Nanobody variants against a DUF3144 domain-containing protein from Comamonadaceae

Target sequence: MNFQDTATRFERAESGTDSFKILAKDAYQAMKDDPGNAGLYFVIGVAAQSYVRRYEDQGVAPEFADKAKAILVSYNAKIVEALAADAGTRLRLLGEVALDYEWQVQDF

Starting nanobody: QLQLVESGGGLVQAGGSMRLSCAASRNVLSITVGWHRQAPGKQRELVAKIFAFQIYYADSVKGRFTISRDNTKNTVYLQMNSLKVEDTAVYYCAAQSVISKETYWGQGTQVTVSS

The two are predicted to dock like this:
């Protein structure tokens, strides 16, 4: 699985929890397929799975779901950039996503 | 495929106001949508853009132009106030995937500011 294809599919999908489940599943598979970059895939996999765990069957407002999706799309954009970058830039981008997830997504 | 349709352009007196609309064929919260303009004989320039909750304005329009989005209508607006003759241009709506960087352009709408 090419992660850019995964990221594009998620960007175009509706903001339902099924979209987050698919992202989490694909991220986990990417860890297996490309273990050298597993850290990048792990961060987005955890973020997507945590959203599913908290909000599956909860009837969240559409604008809340849209916001959550936009945040994860922005992380996926950094991951795609990181996968094409040198090791130093890749490590920096991983750190940016991890820190932003820890401090920005408290409410999901 | 994302489709974009601009509307709202036309002729306006200097100092006047005008609102442009960009209707998208799907939700655009998770992609970058912006307005660019191209005056005759000049390069196309970015005027304003919005992604999720982040907004950017070119210095030449700050305080006069406002970009906004109505997600229920998949529409992005550019409110243009205190228009000047130098704002005369074809205005293009553009949407850009933050993943692939692929850019989709509208047909453009003419804005003409007369003195």
């Amino acid at each position: 699985m090419n992660f850019q294809d995964t990221a594009t599919r998620f960007e175009r999908a509706e903001s339902g929890t099924d979209s987050f489940k698919i992202l989490a599943k694909d991220a986990y598979q990417a860890m297996k397929d490309d273990p050298g970059n597993a850290g990048l895939y792990f961060v987005i996999g955890v973020a997507a799975q945590s959203y599913v765990r908290r909000y599956e069957d909860q009837g969240v407002a559409p604008e809340f779901a849209d916001k959550a999706k936009a945040i994860l799309v922005s992380y996926n954009a950094k991951i795609v950039e990181a996968l094409a970058a040198d090791a130093g830039t890749r490590l920096r981008l991983l750190g940016e996503v991890a820190l932003d997830y820890e401090w920005q997504v408290q409410d999901f | 495929q994302l489709q974009l349709v601009e509307s709202g352009g036309g002729l306006v007196q200097a100092g006047g106001s005008m609102r442009l609309s960009c209707a998208a064929s799907r939700n655009v919260l998770s992609i970058t949508v912006g307005w660019h303009r191209q005056a005759p004989g000049k390069q196309r320039e970015l005027v304003a853009k919005i992604f999720a909750f982040q907004i950017y304005y070119a210095d030449s329009v700050k305080g006069r132009f406002t970009i906004s989005r109505d997600n229920t209508k998949n529409t992005v607006y550019l409110q243009m106030n205190s228009l000047k003759v130098e704002d005369t241009a074809v205005y293009y709506c553009a949407a850009q995937s933050v993943i692939s960087k692929e850019t989709y352009w509208g047909q453009g709408t003419q804005v003409t500011v007369s003195s």

The site lay on target helices, spanning Gln4 to Arg12 and Glu63 to Val80, with charged side chains around nonpolar ones such as Ala70, Val73 and Ala77. All three nanobody CDR loops reached it. Numbering is sequential along each chain and follows no antibody scheme. All structures and effects on binding described here were computed, and none was measured.

Variant 1 combined R26D in CDR1 with S97K and S100Q in CDR3. Arg26 had no stable contact, Ser97 hydrogen-bonded to target Glu11, and Ser100 grazed target Gln4. Predicted affinity fell. No reliable pose emerged, and the loss could not be assigned to one substitution.

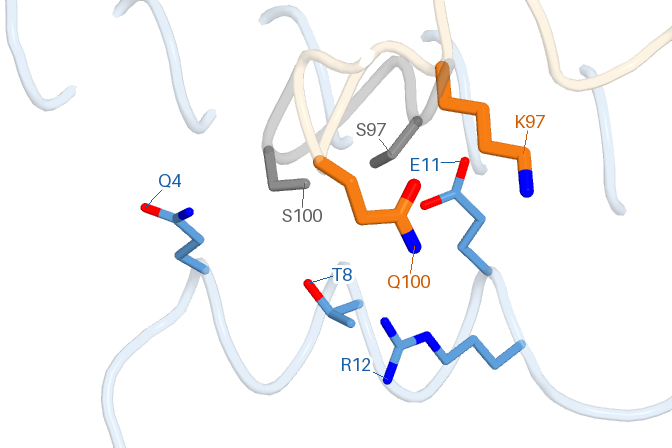
S100Q and S97K near target Gln4, Thr8, Glu11 and Arg12, with old side chains gray, new ones orange and target residues blue. Each close-up shows one of several predicted models, with close polar atoms joined by dashes; some don't hold up in repeat predictions, and the text doesn't count them.

Variant 2 carried I99F in CDR3, where isoleucine packed against target Ala7, Glu11, Asn76 and Ala77. It ranked lower than the starting sequence. The phenylalanine could not be placed with confidence, but its ring may be too bulky for this spot between helices.

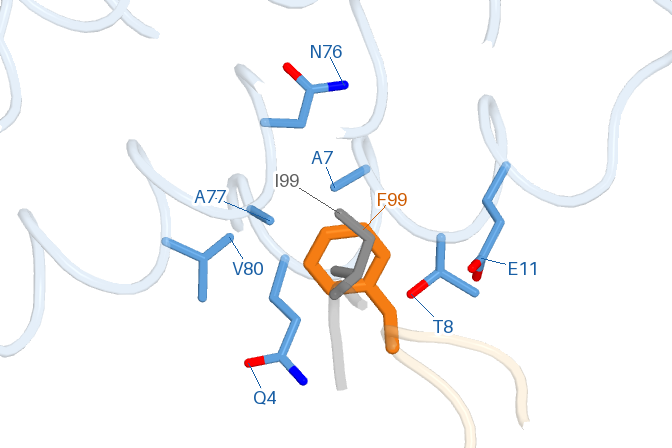
I99F among target Ala7, Glu11, Asn76 and Ala77.

Variant 3 paired S30H in CDR1 with Y104P in CDR3. Ser30 hydrogen-bonded to the backbone of target Glu11 and lay against Ala70 and Val73, while Tyr104 brushed target Arg12. Computed binding went down, and the pose was uncertain. Crowding by histidine or a loop distorted by proline could have been responsible.

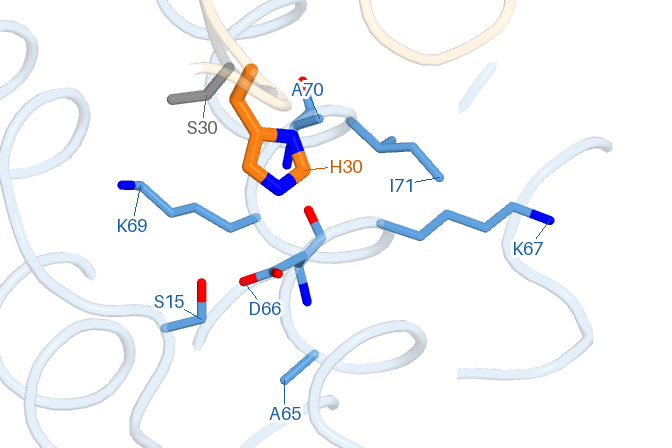
S30H, overlaid on the earlier design's pose, near target Asp66, Lys69 and Ala70.

Variant 4 made the single substitution S100N, at the serine that grazed target Gln4. This was computed to be unfavorable and gave no dependable structure. So light an original contact did not explain the loss.

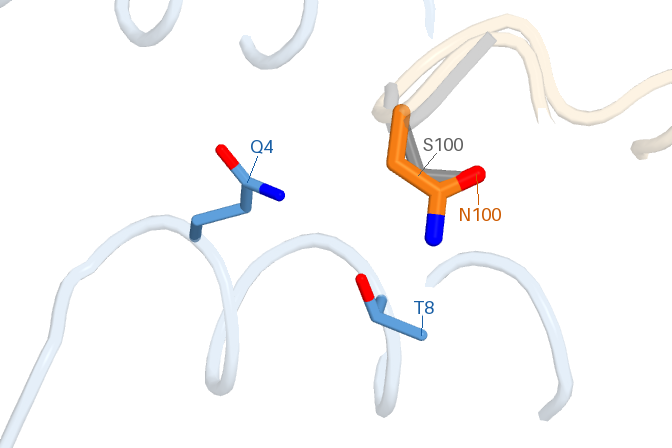
S100N beside target Gln4 and Thr8.

In variant 5, L29N replaced a CDR1 leucine resting on target Asp66 and Ala70, and S97K replaced the serine bonded to target Glu11. Predicted affinity dropped, with no trustworthy pose. Polar asparagine may have given up useful packing, though its effect was not separated from the lysine's.

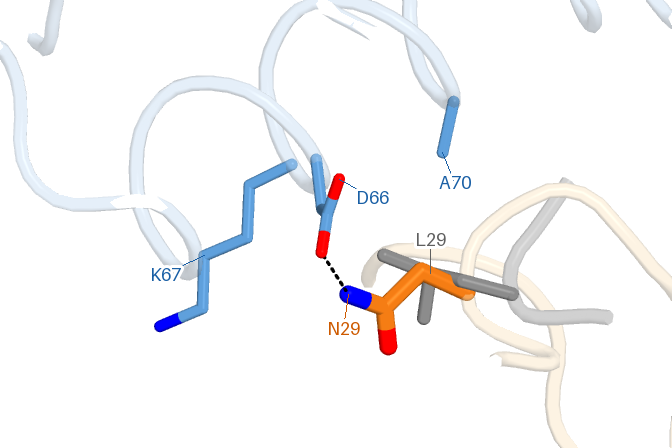
L29N near target Asp66, Lys67 and Ala70.

Variant 6 carried V98L in CDR3. Valine touched target Ala77, and its backbone hydrogen-bonded to target Glu11. Predicted affinity rose, and this variant replaced the start as the parent sequence. Leu98 kept the backbone bond and packed against target Ser74, while Phe51 in CDR2 gained contact with target Ala70. The longer nonpolar side chain probably fitted better along this helix.

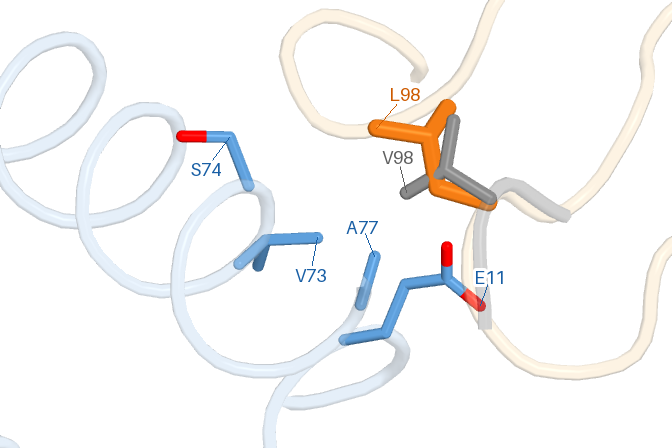
V98L with target Glu11, Val73, Ser74 and Ala77.

Variant 7 introduced A52L in CDR2, where alanine only just reached target Ala70. Computed binding was about the same, and the substitution was not kept. Leu52 packed against that alanine, but Phe51 lost its contact there and Ser30 lost its bond to the target Glu11 backbone. The gain and losses may have cancelled.

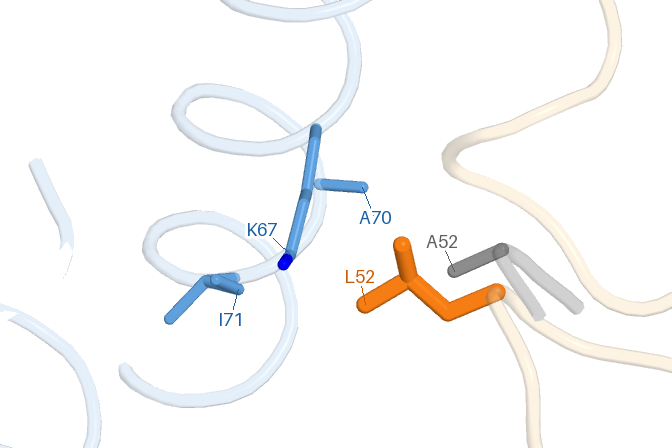
A52L near target Lys67, Ala70 and Ile71.

Variant 8 tested S97K alone, replacing the hydroxyl that bonded to target Glu11. It ranked below the parent sequence and could not be positioned reliably. Lysine might seem a natural partner for glutamate, but its length, or repulsion from nearby target Arg12, may have outweighed any attraction.

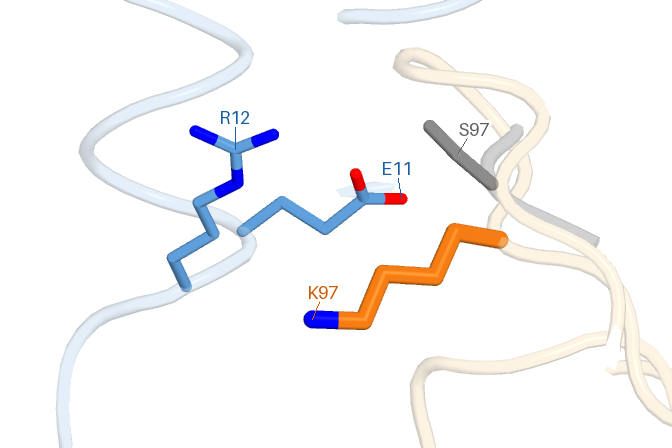
S97K beside target Glu11 and Arg12.

Variant 9 carried S30Y, at the serine that met the target's Glu11 backbone, Ala70 and Val73. Predicted affinity fell sharply. No clear pose was obtained, but a position so close to both helices probably lacked room for an aromatic ring.

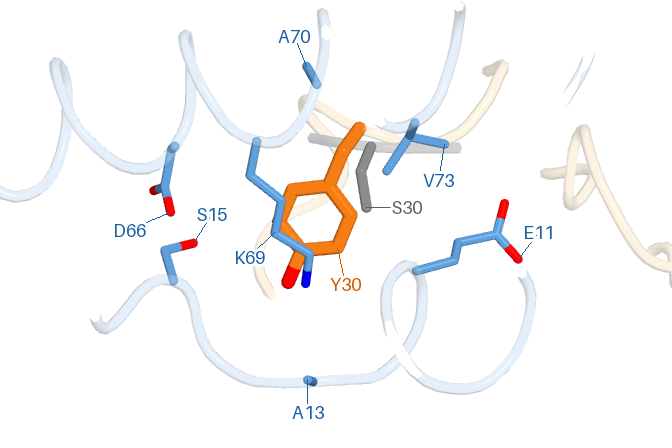
S30Y among target Glu11, Lys69, Ala70 and Val73.

In variant 10, S100W put tryptophan where serine had lightly touched target Gln4. The change was computed to be strongly unfavorable and left the binding geometry unresolved. Together with the asparagine result, this suggested that the position, or the loop shape around it, suited small side chains.

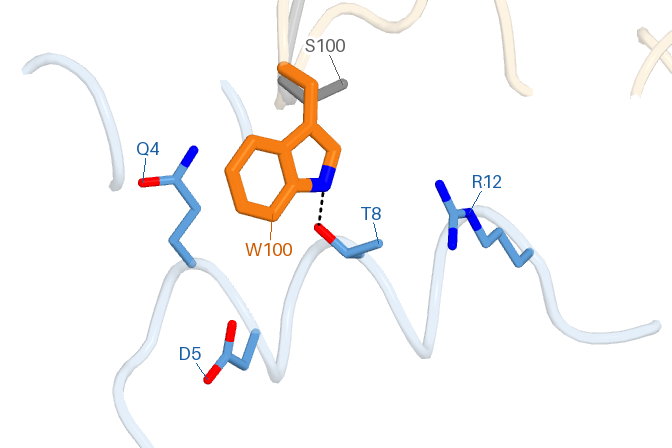
S100W near target Gln4, Asp5, Thr8 and Arg12.

Variant 11 combined S30R and I99L. Both original residues contacted target Glu11, with the serine also on target Ala70 and Val73 and the isoleucine on target Ala7, Asn76 and Ala77. Computed binding went far down, without a credible pose. An oversized arginine would agree with the tyrosine result, but leucine's different branching may also have mattered.

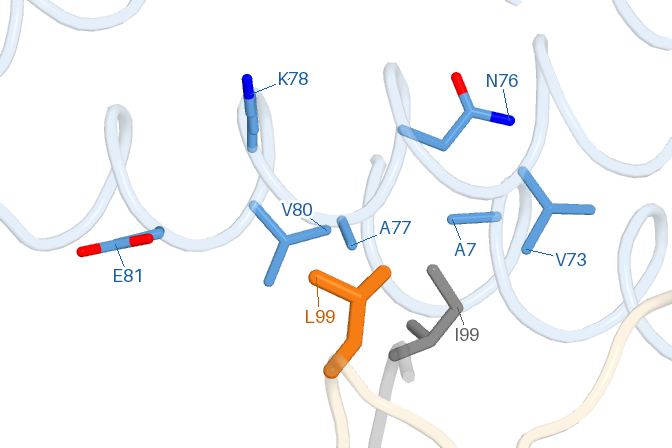
I99L, overlaid on the parent's pose, near target Ala7, Val73, Asn76 and Ala77.

Variant 12 carried S97G, removing the side chain that bonded to target Glu11. Predicted affinity held about level, and the parent sequence was retained. Glycine scarcely reached that glutamate, Ser30 and Ile31 lost their bond and packing there, and Arg26 moved away from target Arg12. Leu29 gained packing on target Lys67 and Ala70, as did Phe51 on target Val73. The Ser97 hydrogen bond thus seemed dispensable, perhaps because these shifts compensated, so its loss was unlikely to be the whole problem with lysine.

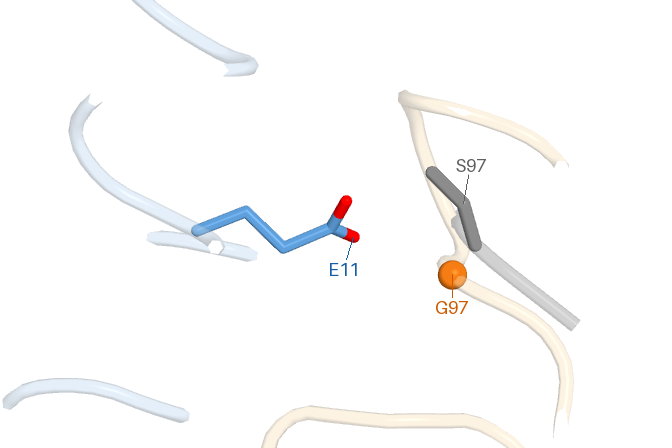
S97G beside target Glu11.

Variant 13 changed two CDR3 neighbors, with I99L and S100H. The isoleucine had bridged target Ala7 and Glu11 to Asn76 and Ala77, and the serine had skimmed target Gln4. The pair ranked far lower, and its contacts could not be established. Histidine may have been too large, although neither substitution was tested alone.

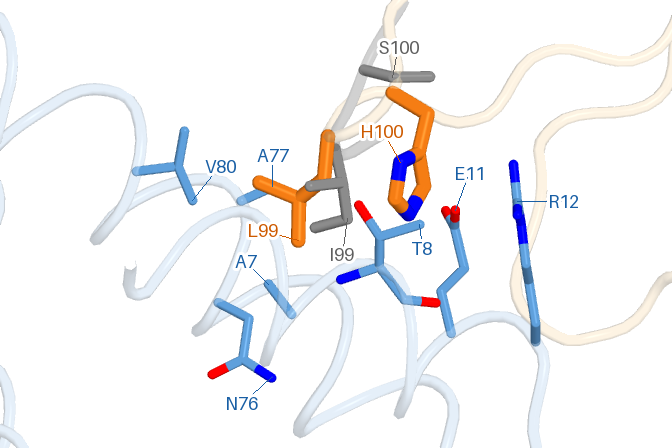
I99L and S100H, overlaid on the parent's pose, near target Ala7, Thr8, Glu11 and Ala77.

Variant 14 joined F53Q, at a CDR2 phenylalanine lying against target Lys67, with S97K, at the serine bonded to target Glu11. A large fall in predicted affinity followed, with no reliable model of the complex. Lysine alone had done less harm, so losing the phenylalanine ring may have added to the cost in this setting.

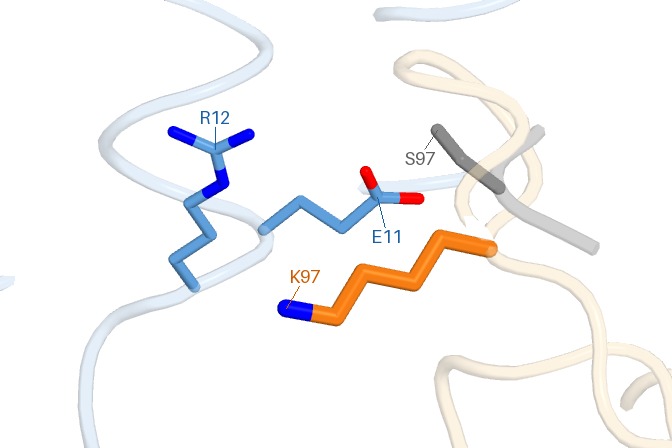
S97K with target Glu11 and Arg12.

Variant 15 altered every loop, with S30R, F53D and L98N. Ser30 had contacted target Glu11, Ala70 and Val73, Phe53 target Lys67, and Leu98 target Glu11 and Ser74. Computed binding went down steeply, and no convincing pose remained. Bulk at binder position 30 and lost nonpolar packing at 98 were plausible causes, but the three effects could not be separated.

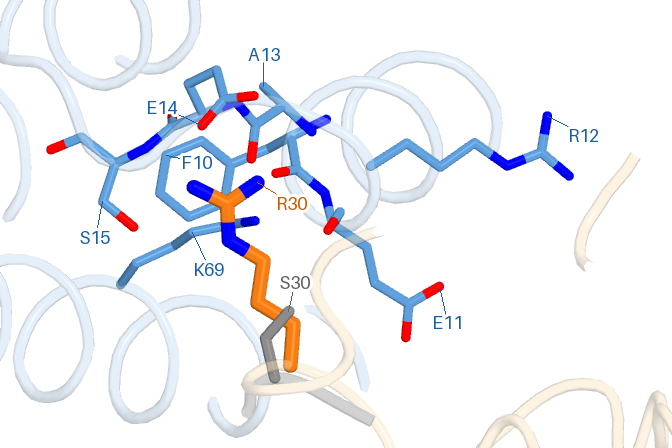
S30R, overlaid on the parent's pose, near target Glu11, Glu14, Ser15 and Lys69.

Variant 16 also altered every loop, with I31Y, A52L and S100T. Ile31 in CDR1 packed against target Glu11, while Ala52 and Ser100 made marginal contact with target Ala70 and Gln4, respectively. Predicted affinity rose greatly, and all three substitutions entered the parent sequence. Tyr31 stayed on target Glu11, Leu52 covered target Ala70 and Ile71, and Thr100 met target Thr8. Asn27 gained a hydrogen bond to target Asp66, and Leu29 gained packing on target Lys67. Ser30 lost its bond to the target backbone, and Arg26 exchanged a close like charge, target Arg12, for another, Lys69. Broader packing across both helices probably explained the rise. Since A52L alone had been neutral, the gain seemed to need at least one of its companions.

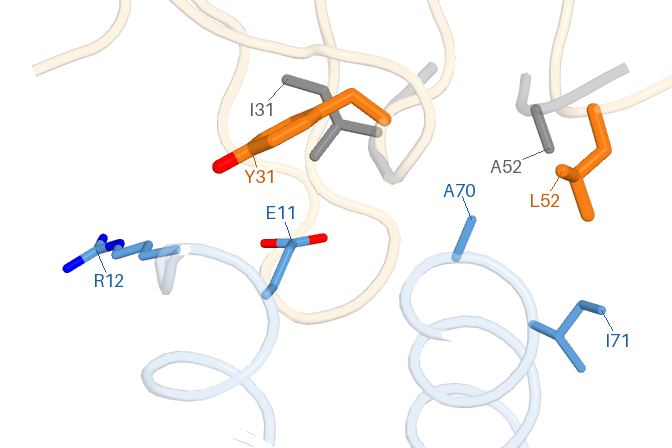
A52L and I31Y with target Glu11, Arg12, Ala70 and Ile71.

Variant 17 paired R26M with F53D. Arg26 now lay against target Arg12 and close to Lys69, both positive like itself, and Phe53 only brushed target Lys67. The pair was computed to be favorable and was kept. Neither new residue made a lasting target contact, and Thr100 lost its packing on target Thr8. Removing a positive charge and adding a negative one may have eased repulsion from these basic target residues, but neither substitution could be credited alone.

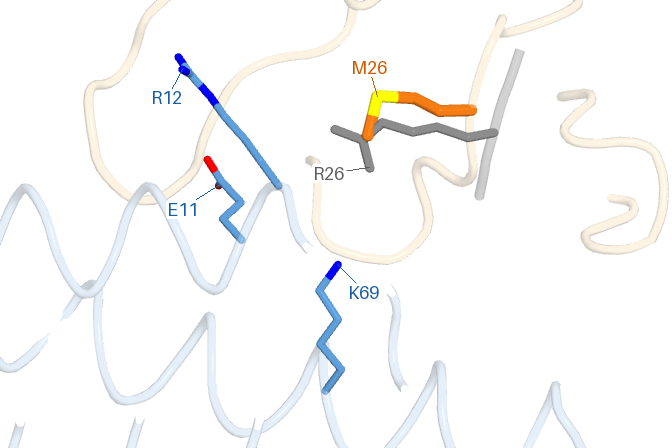
R26M near target Glu11, Arg12 and Lys69.

Variant 17 was the best design overall. It carried R26M, I31Y, A52L, F53D, V98L and S100T, ranked far higher than the start, and had a confidently predicted interface.

Final nanobody: QLQLVESGGGLVQAGGSMRLSCAASMNVLSYTVGWHRQAPGKQRELVAKIFLDQIYYADSVKGRFTISRDNTKNTVYLQMNSLKVEDTAVYYCAAQSLITKETYWGQGTQVTVSS

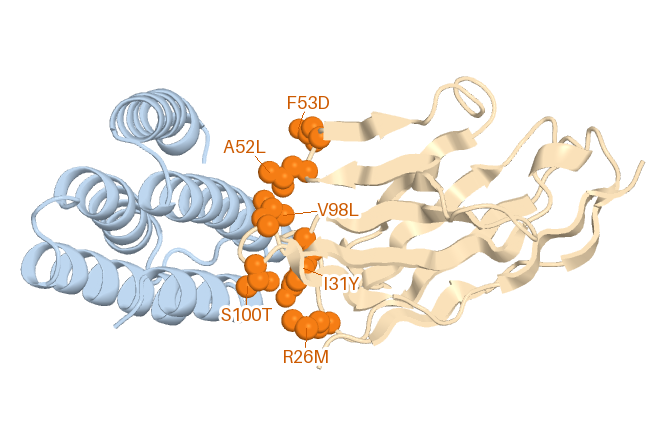
The whole final complex, with the target pale blue, the nanobody pale orange and side chains that differ from the start as orange spheres.

The predictions favored a binder that laid nonpolar side chains along the target helix from Asp66 to Ala77. Leu29 covered target Asp66 and Lys67, Phe51 and Leu52 shared target Ala70, and Leu98 met target Val73 and Ser74. Ile99 spanned both helices and was preferred to phenylalanine. The polar center was target Glu11, which packed against Tyr31 and hydrogen-bonded to Ser97 and the Leu98 backbone, while Asn27 added a bond to target Asp66.

The predictions also favored small residues at three binder positions: serine at 30, serine or glycine at 97, and serine or threonine at 100. An uncharged residue at 26 and an acidic one at 53 were favored as a pair. The choices to avoid, each computed to be unfavorable on its own, were tyrosine at 30, lysine at 97, phenylalanine at 99, and asparagine or tryptophan at 100.